How does a small protein grip a helical surface where aromatic rings and small side chains lie among flexible, mostly positive charges? It has to cover nonpolar patches while leaving polar groups with either water or a partner. Here the target is a bacterial four helix bundle protein, possibly one domain of a longer chain, and the binder is a 75-residue minibinder.

Target sequence: MSELNETKSTFETLEVWKKARELRKEISILTKALPSDERFRLADQLVRASRSVTANIAEGHGRYHFQENIQFCRQARGSLYEVLDHLTVALDENYISEEEFNILKTKIFVVIKILNGYISYLKKRKGME

Starting binder: PPSLKTRILERVLEKIVEEGLDEGEALQFLFRLGGEEDLDDDEVEATIEEAIDTYDGLQAGESPAAVLAEIRAND

This is the structural model for those sequences.
């Protein structure tokens, strides 16, 4: 078991997970700056959606079958679009500037693109079974 | 000028050589670059296949220069 103490979690090496984690951190910071009356509304929605992204990627990676991993990755992609939608609310309410929104939107699409590449690879591996 | 796909593959080759990446690590770097550089979704599968070929060529003993020439020839 000493070799297992040296083994890092394999989902932590995934670029899509790393980038999703960075996005999750930025969303967390944003939610703490929202007005207090948003604590159990927009802030809660953003926290849950952004955490769902990384959780789904990690859970998919732990699955034995490539098709299960792909399904969890698709759920993570859905959660990325949920984050984007919630950010449009933050923009509409003037909690963030258009510049801040566009920066986050760009980061969301970078994660989506990395995720699409990962999904494409998983589909190729599934077809080789 | 080389295509985006070719520029990404050149960077993947360089990274493999500089850091001694295994195939999985090389593909993770490819996924990062594809996202950061906005590679078209319809080019992703071909780019993955060429990255695997790049890695396999190096493992078969081809020089980095020879592999680079192959990447550019596929452009």

All structures and outcomes here are computed from models of the interface, not measured.

At the start, binder helix 2 lays L27 and F31 against the target's patch around Y121, while R32 and E36 pair with target E15 and K19. Helix 3 sets I48 against target S120 and Y121. Each mutant carries one swap and is compared with the reference, the best design so far.

What does L39→Y do in the loop between binder helices 2 and 3?

Prediction: Binding is much stronger in the model. Leucine and tyrosine both hydrogen-bond to target K113 through the backbone, so local contacts do not explain the gain. Elsewhere, binder E36, D38 and E45 settle against target K19, K113 and S120, respectively, while binder E49 loses its salt bridge to K124. The effect may be indirect, through the shape of the loop. This mutant becomes the reference.

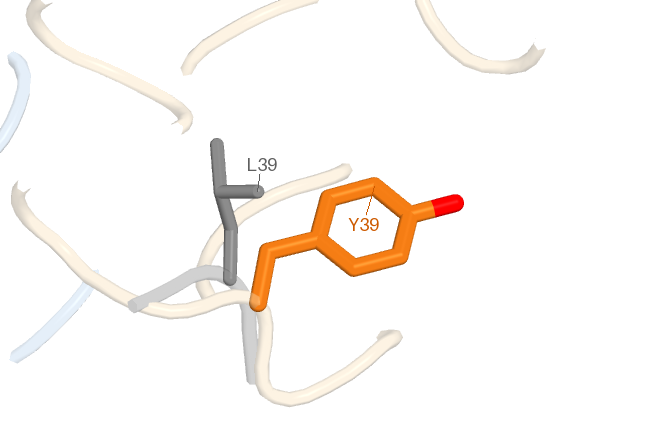
L39→Y, with the old side chain gray and the new one orange; target residues, blue in other close-ups, are too distant to appear. Only one of the repeated predictions is pictured each time, with dashes for its possible hydrogen bonds; only those that persist from model to model count as bonds in the text.

How does G34→S in helix 2 fare?

Prediction: The calculation strongly disfavors it. Glycine only grazes target K113, and serine only grazes K113 and I114. Binder E37 and I48 pick up contacts, but E36 lets go of target K19 and D38 no longer rests on K113. The hydroxyl may disturb its surroundings without finding a partner of its own.

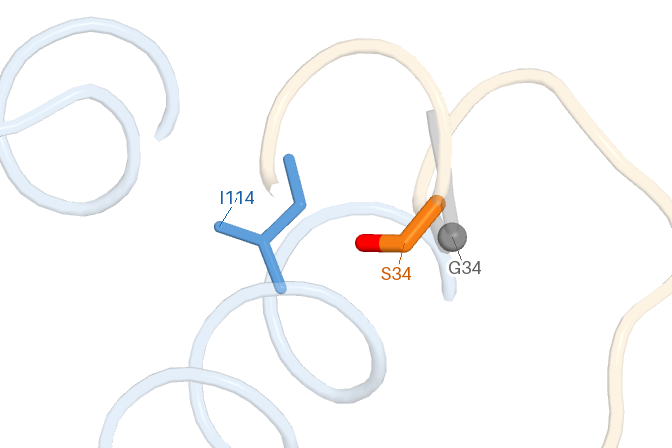
G34→S beside target I114.

What if E45→G removes a side chain from helix 3?

Prediction: A much weaker binder is expected. Glutamate lies against target S120, whereas the glycine mutant cannot be placed reliably on the target. Both the missing side chain and glycine's tendency to loosen helices could contribute.

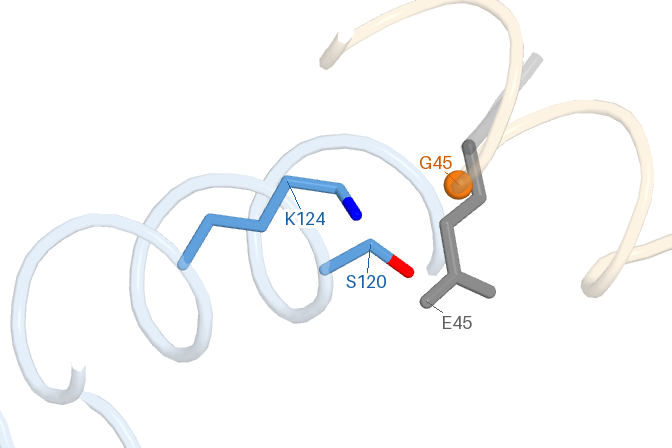
E45→G with target S120 and K124.

What follows from F31→T in helix 2?

Prediction: This mutant is far inferior by the score. Phenylalanine covers target G117, Y118 and Y121, and with threonine no dependable arrangement emerges. A glycine leaves a hollow on the target helix, which a short, partly polar side chain probably cannot fill.

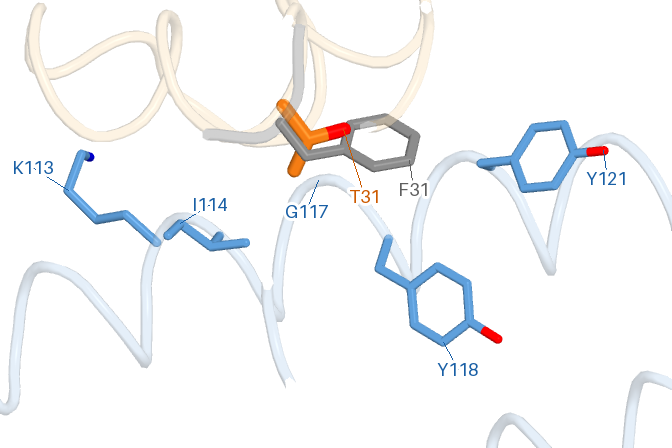
F31→T laid onto the reference pose, with target K113, I114, G117, Y118 and Y121.

How does E45→D, a shorter acid in helix 3, compare?

Prediction: Computed binding is much weaker. Aspartate keeps the contact with target S120, adds a hydrogen bond to it and forms a salt bridge with target K124. These contacts do not account for the loss, though aspartate's poorer fit to helices might.

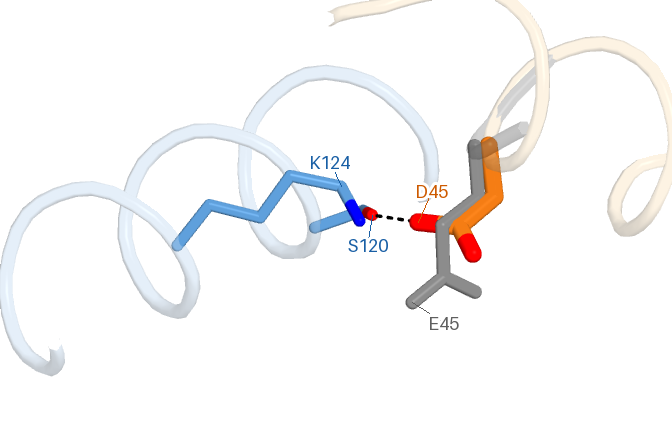
E45→D with target S120 and K124.

What happens when E36→W puts a large aromatic group on helix 2?

Prediction: The swap is expected to reduce affinity. Glutamate pairs with target K19, while tryptophan leans on K113 and I114, and the binder shifts. Binder E23 reaches target Y121 and R125, but F31 leaves Y121 and D38 parts from K113. The new packing apparently fails to repay what is displaced.

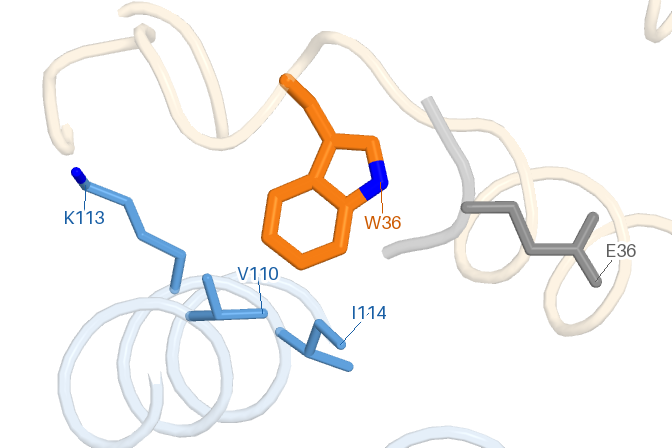
E36→W with target V110, K113 and I114, the old binder laid onto the new pose.

What about G35→F, one position earlier?

Prediction: It is heavily disfavored by the calculation. Glycine sits just within reach of target V110, K113 and I114, and phenylalanine presses against K19, V110 and I114. Despite some gains elsewhere, binder E36 loses target K19 and F31 loses Y121. The ring may crowd a spot where the helices approach closely.

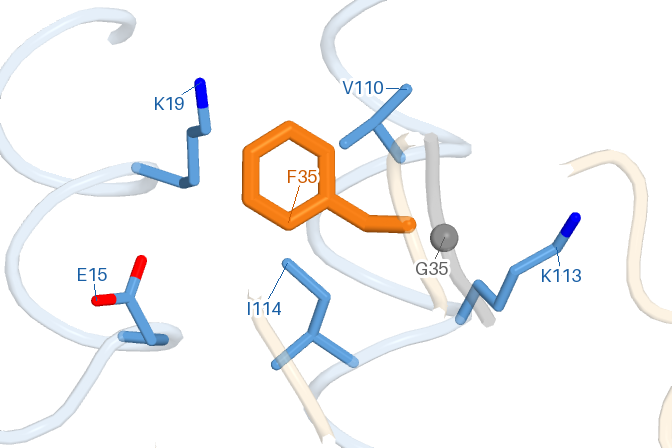
G35→F among target E15, K19, V110, K113 and I114.

How does helix 3 respond to the nonpolar swap E45→L?

Prediction: Modelled binding weakens sharply. The contact of glutamate with target S120 gives way to an uncertain placement of the whole binder. Leucine forms helices readily, so helix stability alone seems unlikely to explain what this position needs.

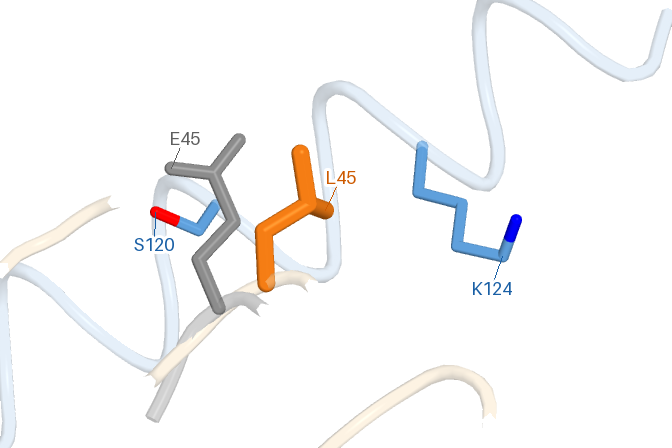
E45→L near target S120 and K124.

What does I48→Y do, a turn further along helix 3?

Prediction: The mutant is expected to be a far weaker binder. Isoleucine nestles against target S120, Y121 and K124, and the tyrosine version yields no trustworthy complex. The long ring may be too bulky for that space.

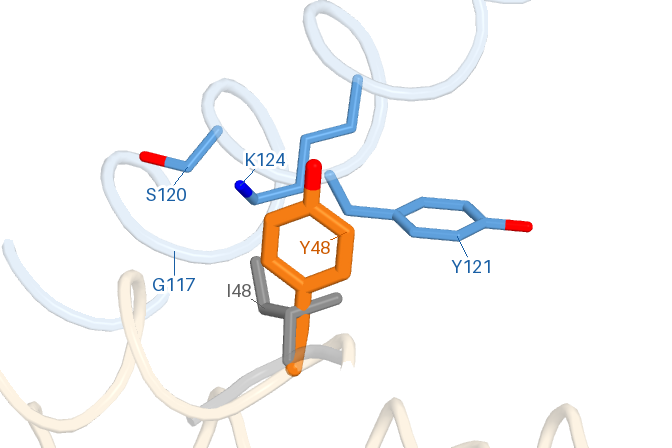
I48→Y laid onto the reference pose, with target G117, S120, Y121 and K124.

What comes of reversing a charge in helix 2 with R32→D?

Prediction: By the score, the result is greatly inferior. Arginine lies along target E15 and forms a salt bridge with it. Aspartate pairs instead with target K124, with the binder docked differently. Repulsion from E15 plausibly works against the original arrangement.

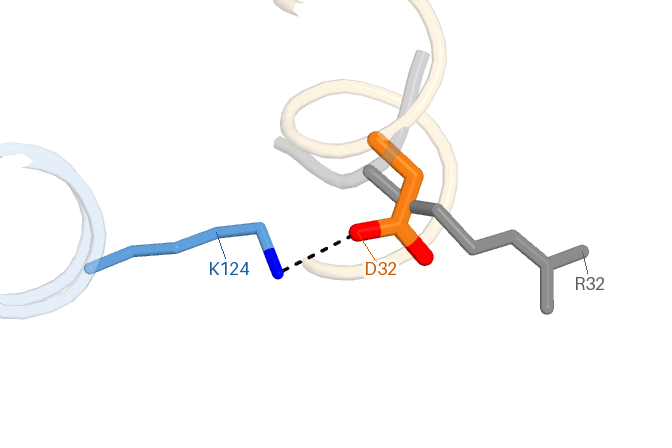
R32→D with target K124, the old binder laid onto the new pose.

How does F31→Q in helix 2 compare with the reference?

Prediction: A large drop in affinity is expected. Without the ring over target G117, Y118 and Y121, the model finds no convincing way to seat the binder. Glutamine reaches further than threonine, which suggests that this patch needs nonpolar surface as well as length.

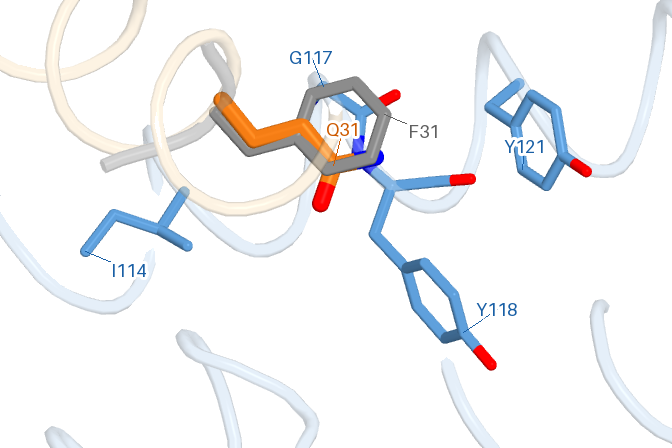
F31→Q laid onto the reference pose, with target I114, G117, Y118 and Y121.

What if I48→S puts a small polar residue in helix 3?

Prediction: The calculation disfavors it by a wide margin. The binder's position becomes uncertain, probably because serine offers little of the hydrocarbon that isoleucine presents to target S120, Y121 and K124.

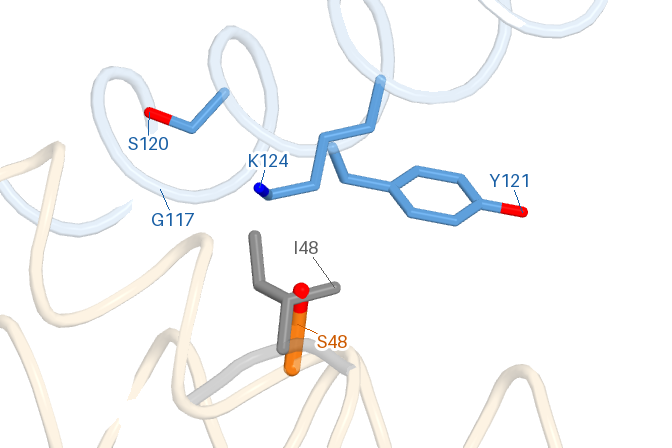
I48→S laid onto the reference pose, with target G117, S120, Y121 and K124.

Where does E45→T in helix 3 rank?

Prediction: It is far inferior by the score. Threonine still touches target S120 and hydrogen-bonds to it, and binder E49 regains its salt bridge with K124. However, binder E36 separates from target K19, and D38 stops packing against K113. Taken together, the swaps here suggest that glutamate's length, charge and helix preference matter in combination.

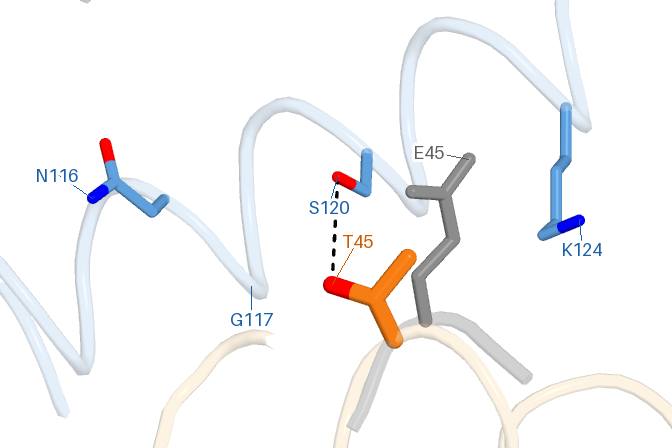
E45→T with target N116, G117, S120 and K124.

What is the effect of G34→I in helix 2?

Prediction: The swap is expected to enhance affinity. Where glycine hardly meets target K113, isoleucine packs against it and makes a backbone hydrogen bond to it. Binder E23 also engages target Y121 and R125, although F31 loses Y121 and E36 loses K19. Given the result with serine, the benefit plausibly comes from nonpolar contact with the lysine's hydrocarbon stem. The reference now carries Y39 and I34.

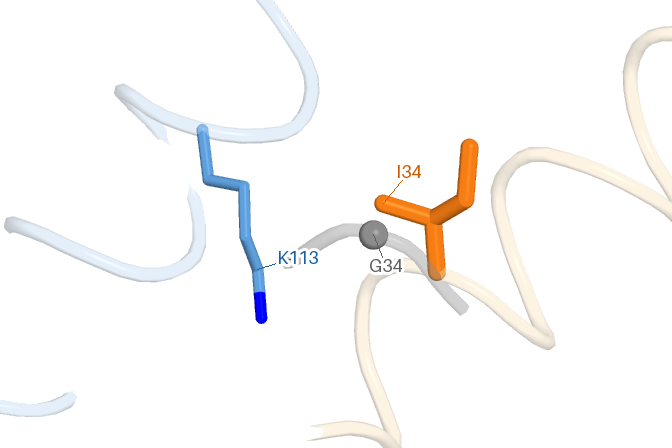
G34→I beside target K113.

How does F31→L fare in the same helix?

Prediction: The calculation favors it. In this reference, phenylalanine touches target E15, I114, G117 and Y118, and leucine keeps all but I114. Binder L27 now reaches target Y118, and binder R32 is no longer close to the like charge of target K18. Unlike threonine or glutamine, leucine is wholly nonpolar, and its smaller size may let neighbors settle better. L31 joins Y39 and I34 in the reference.

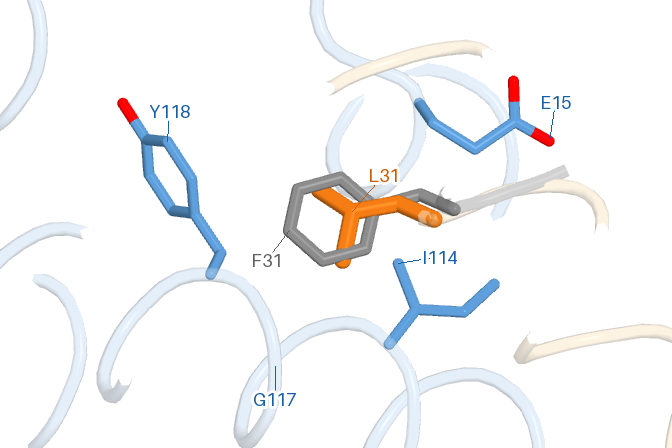
F31→L with target E15, I114, G117 and Y118.

What happens when I48→N brings an amide into helix 3?

Prediction: Binding is computed to be much weaker. Isoleucine's packing against target G117, S120 and Y121 is traded for a hydrogen bond to the G117 backbone. Binder E49 gains contact with target K124, but E23 and V44 lose packing against Y121 and K113. The new bond probably cannot offset the lost nonpolar contact.

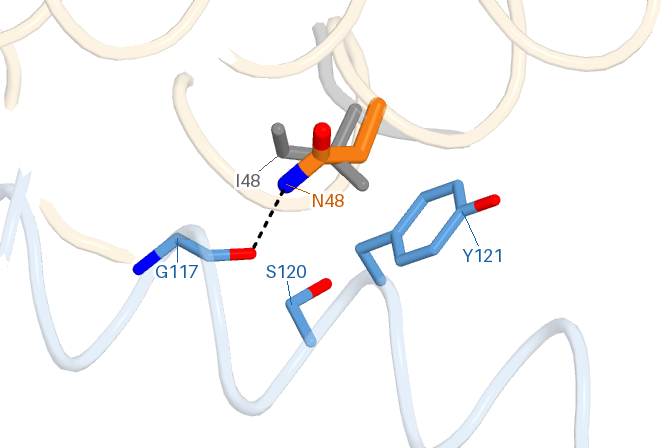
I48→N with target G117, S120 and Y121.

What does R32→F do in helix 2?

Prediction: Expected affinity is about unchanged. In this reference, arginine rests against target E15 without a salt bridge, and phenylalanine does likewise. Positive charge therefore seems dispensable in this setting, even though aspartate fares badly in an earlier one. The reference keeps R32.

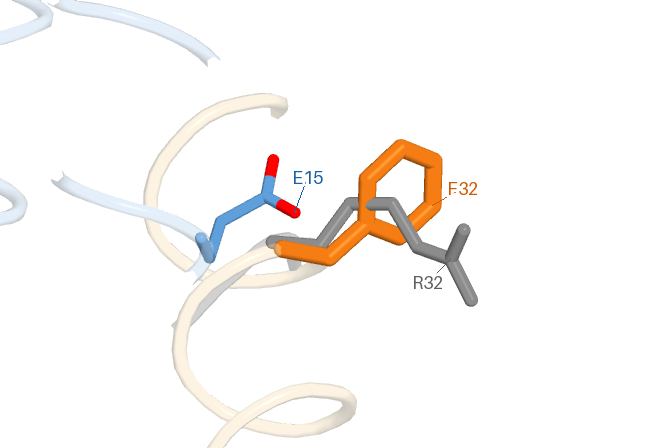
R32→F beside target E15.

How does I48→T in helix 3 compare?

Prediction: The two are roughly level by the score. Threonine holds on to target S120 and Y121 but not G117, while binder Y39 meets target K113, and binder E49 and D53 engage K124. Threonine branches at the beta carbon as isoleucine does, unlike tyrosine, serine or asparagine, so shape may be what counts. The reference keeps I48.

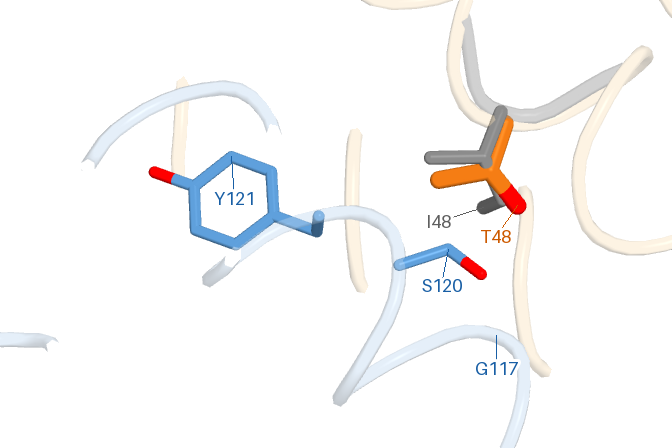
I48→T with target G117, S120 and Y121.

The best design of the series combines L39→Y, G34→I and F31→L. It is predicted to bind much more strongly than the start, and its interface is modelled with confidence.

Final binder: PPSLKTRILERVLEKIVEEGLDEGEALQFLLRLIGEEDYDDDEVEATIEEAIDTYDGLQAGESPAAVLAEIRAND

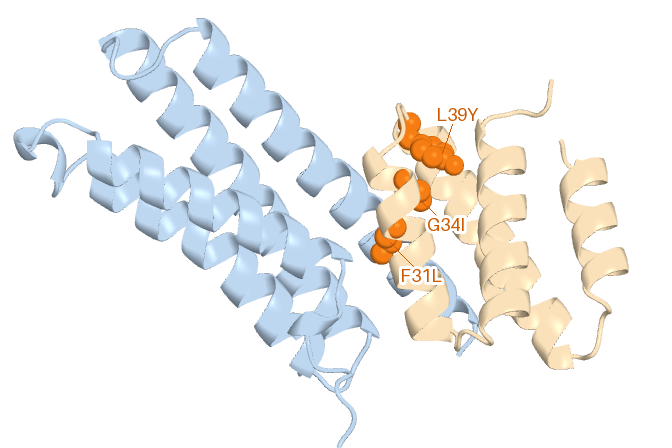
The final complex, with the target pale blue, the binder pale orange and side chains that differ from the start as orange spheres.

For this target, the predictions favor a compact nonpolar center over G117, Y118 and Y121, supplied by binder L27, L31, I48 and I52. Binder position 31 does best with leucine, ahead of phenylalanine, and position 48 with a beta-branched residue, isoleucine or threonine. Isoleucine at 34 suits target K113. Tyrosine at 39 and glutamate at 45 are also preferred, though direct contacts explain neither well.

Around that center, the favored design places polar partners: binder E23 and D56 pair with target R125, Q28 bonds to the backbone of target E15, and D41 bonds to target N116. These positions are not varied, so their individual worth is unknown. Binder position 32 accepts arginine or phenylalanine against target E15.

The predictions advise against polar residues at binder position 31, aspartate at 32, serine at 34, large aromatic rings at 35 or 36, replacing E45, and tyrosine, serine or asparagine at 48. Several disfavored mutants gain a hydrogen bond or salt bridge, so an added contact is best weighed against what the rest of the interface gives up.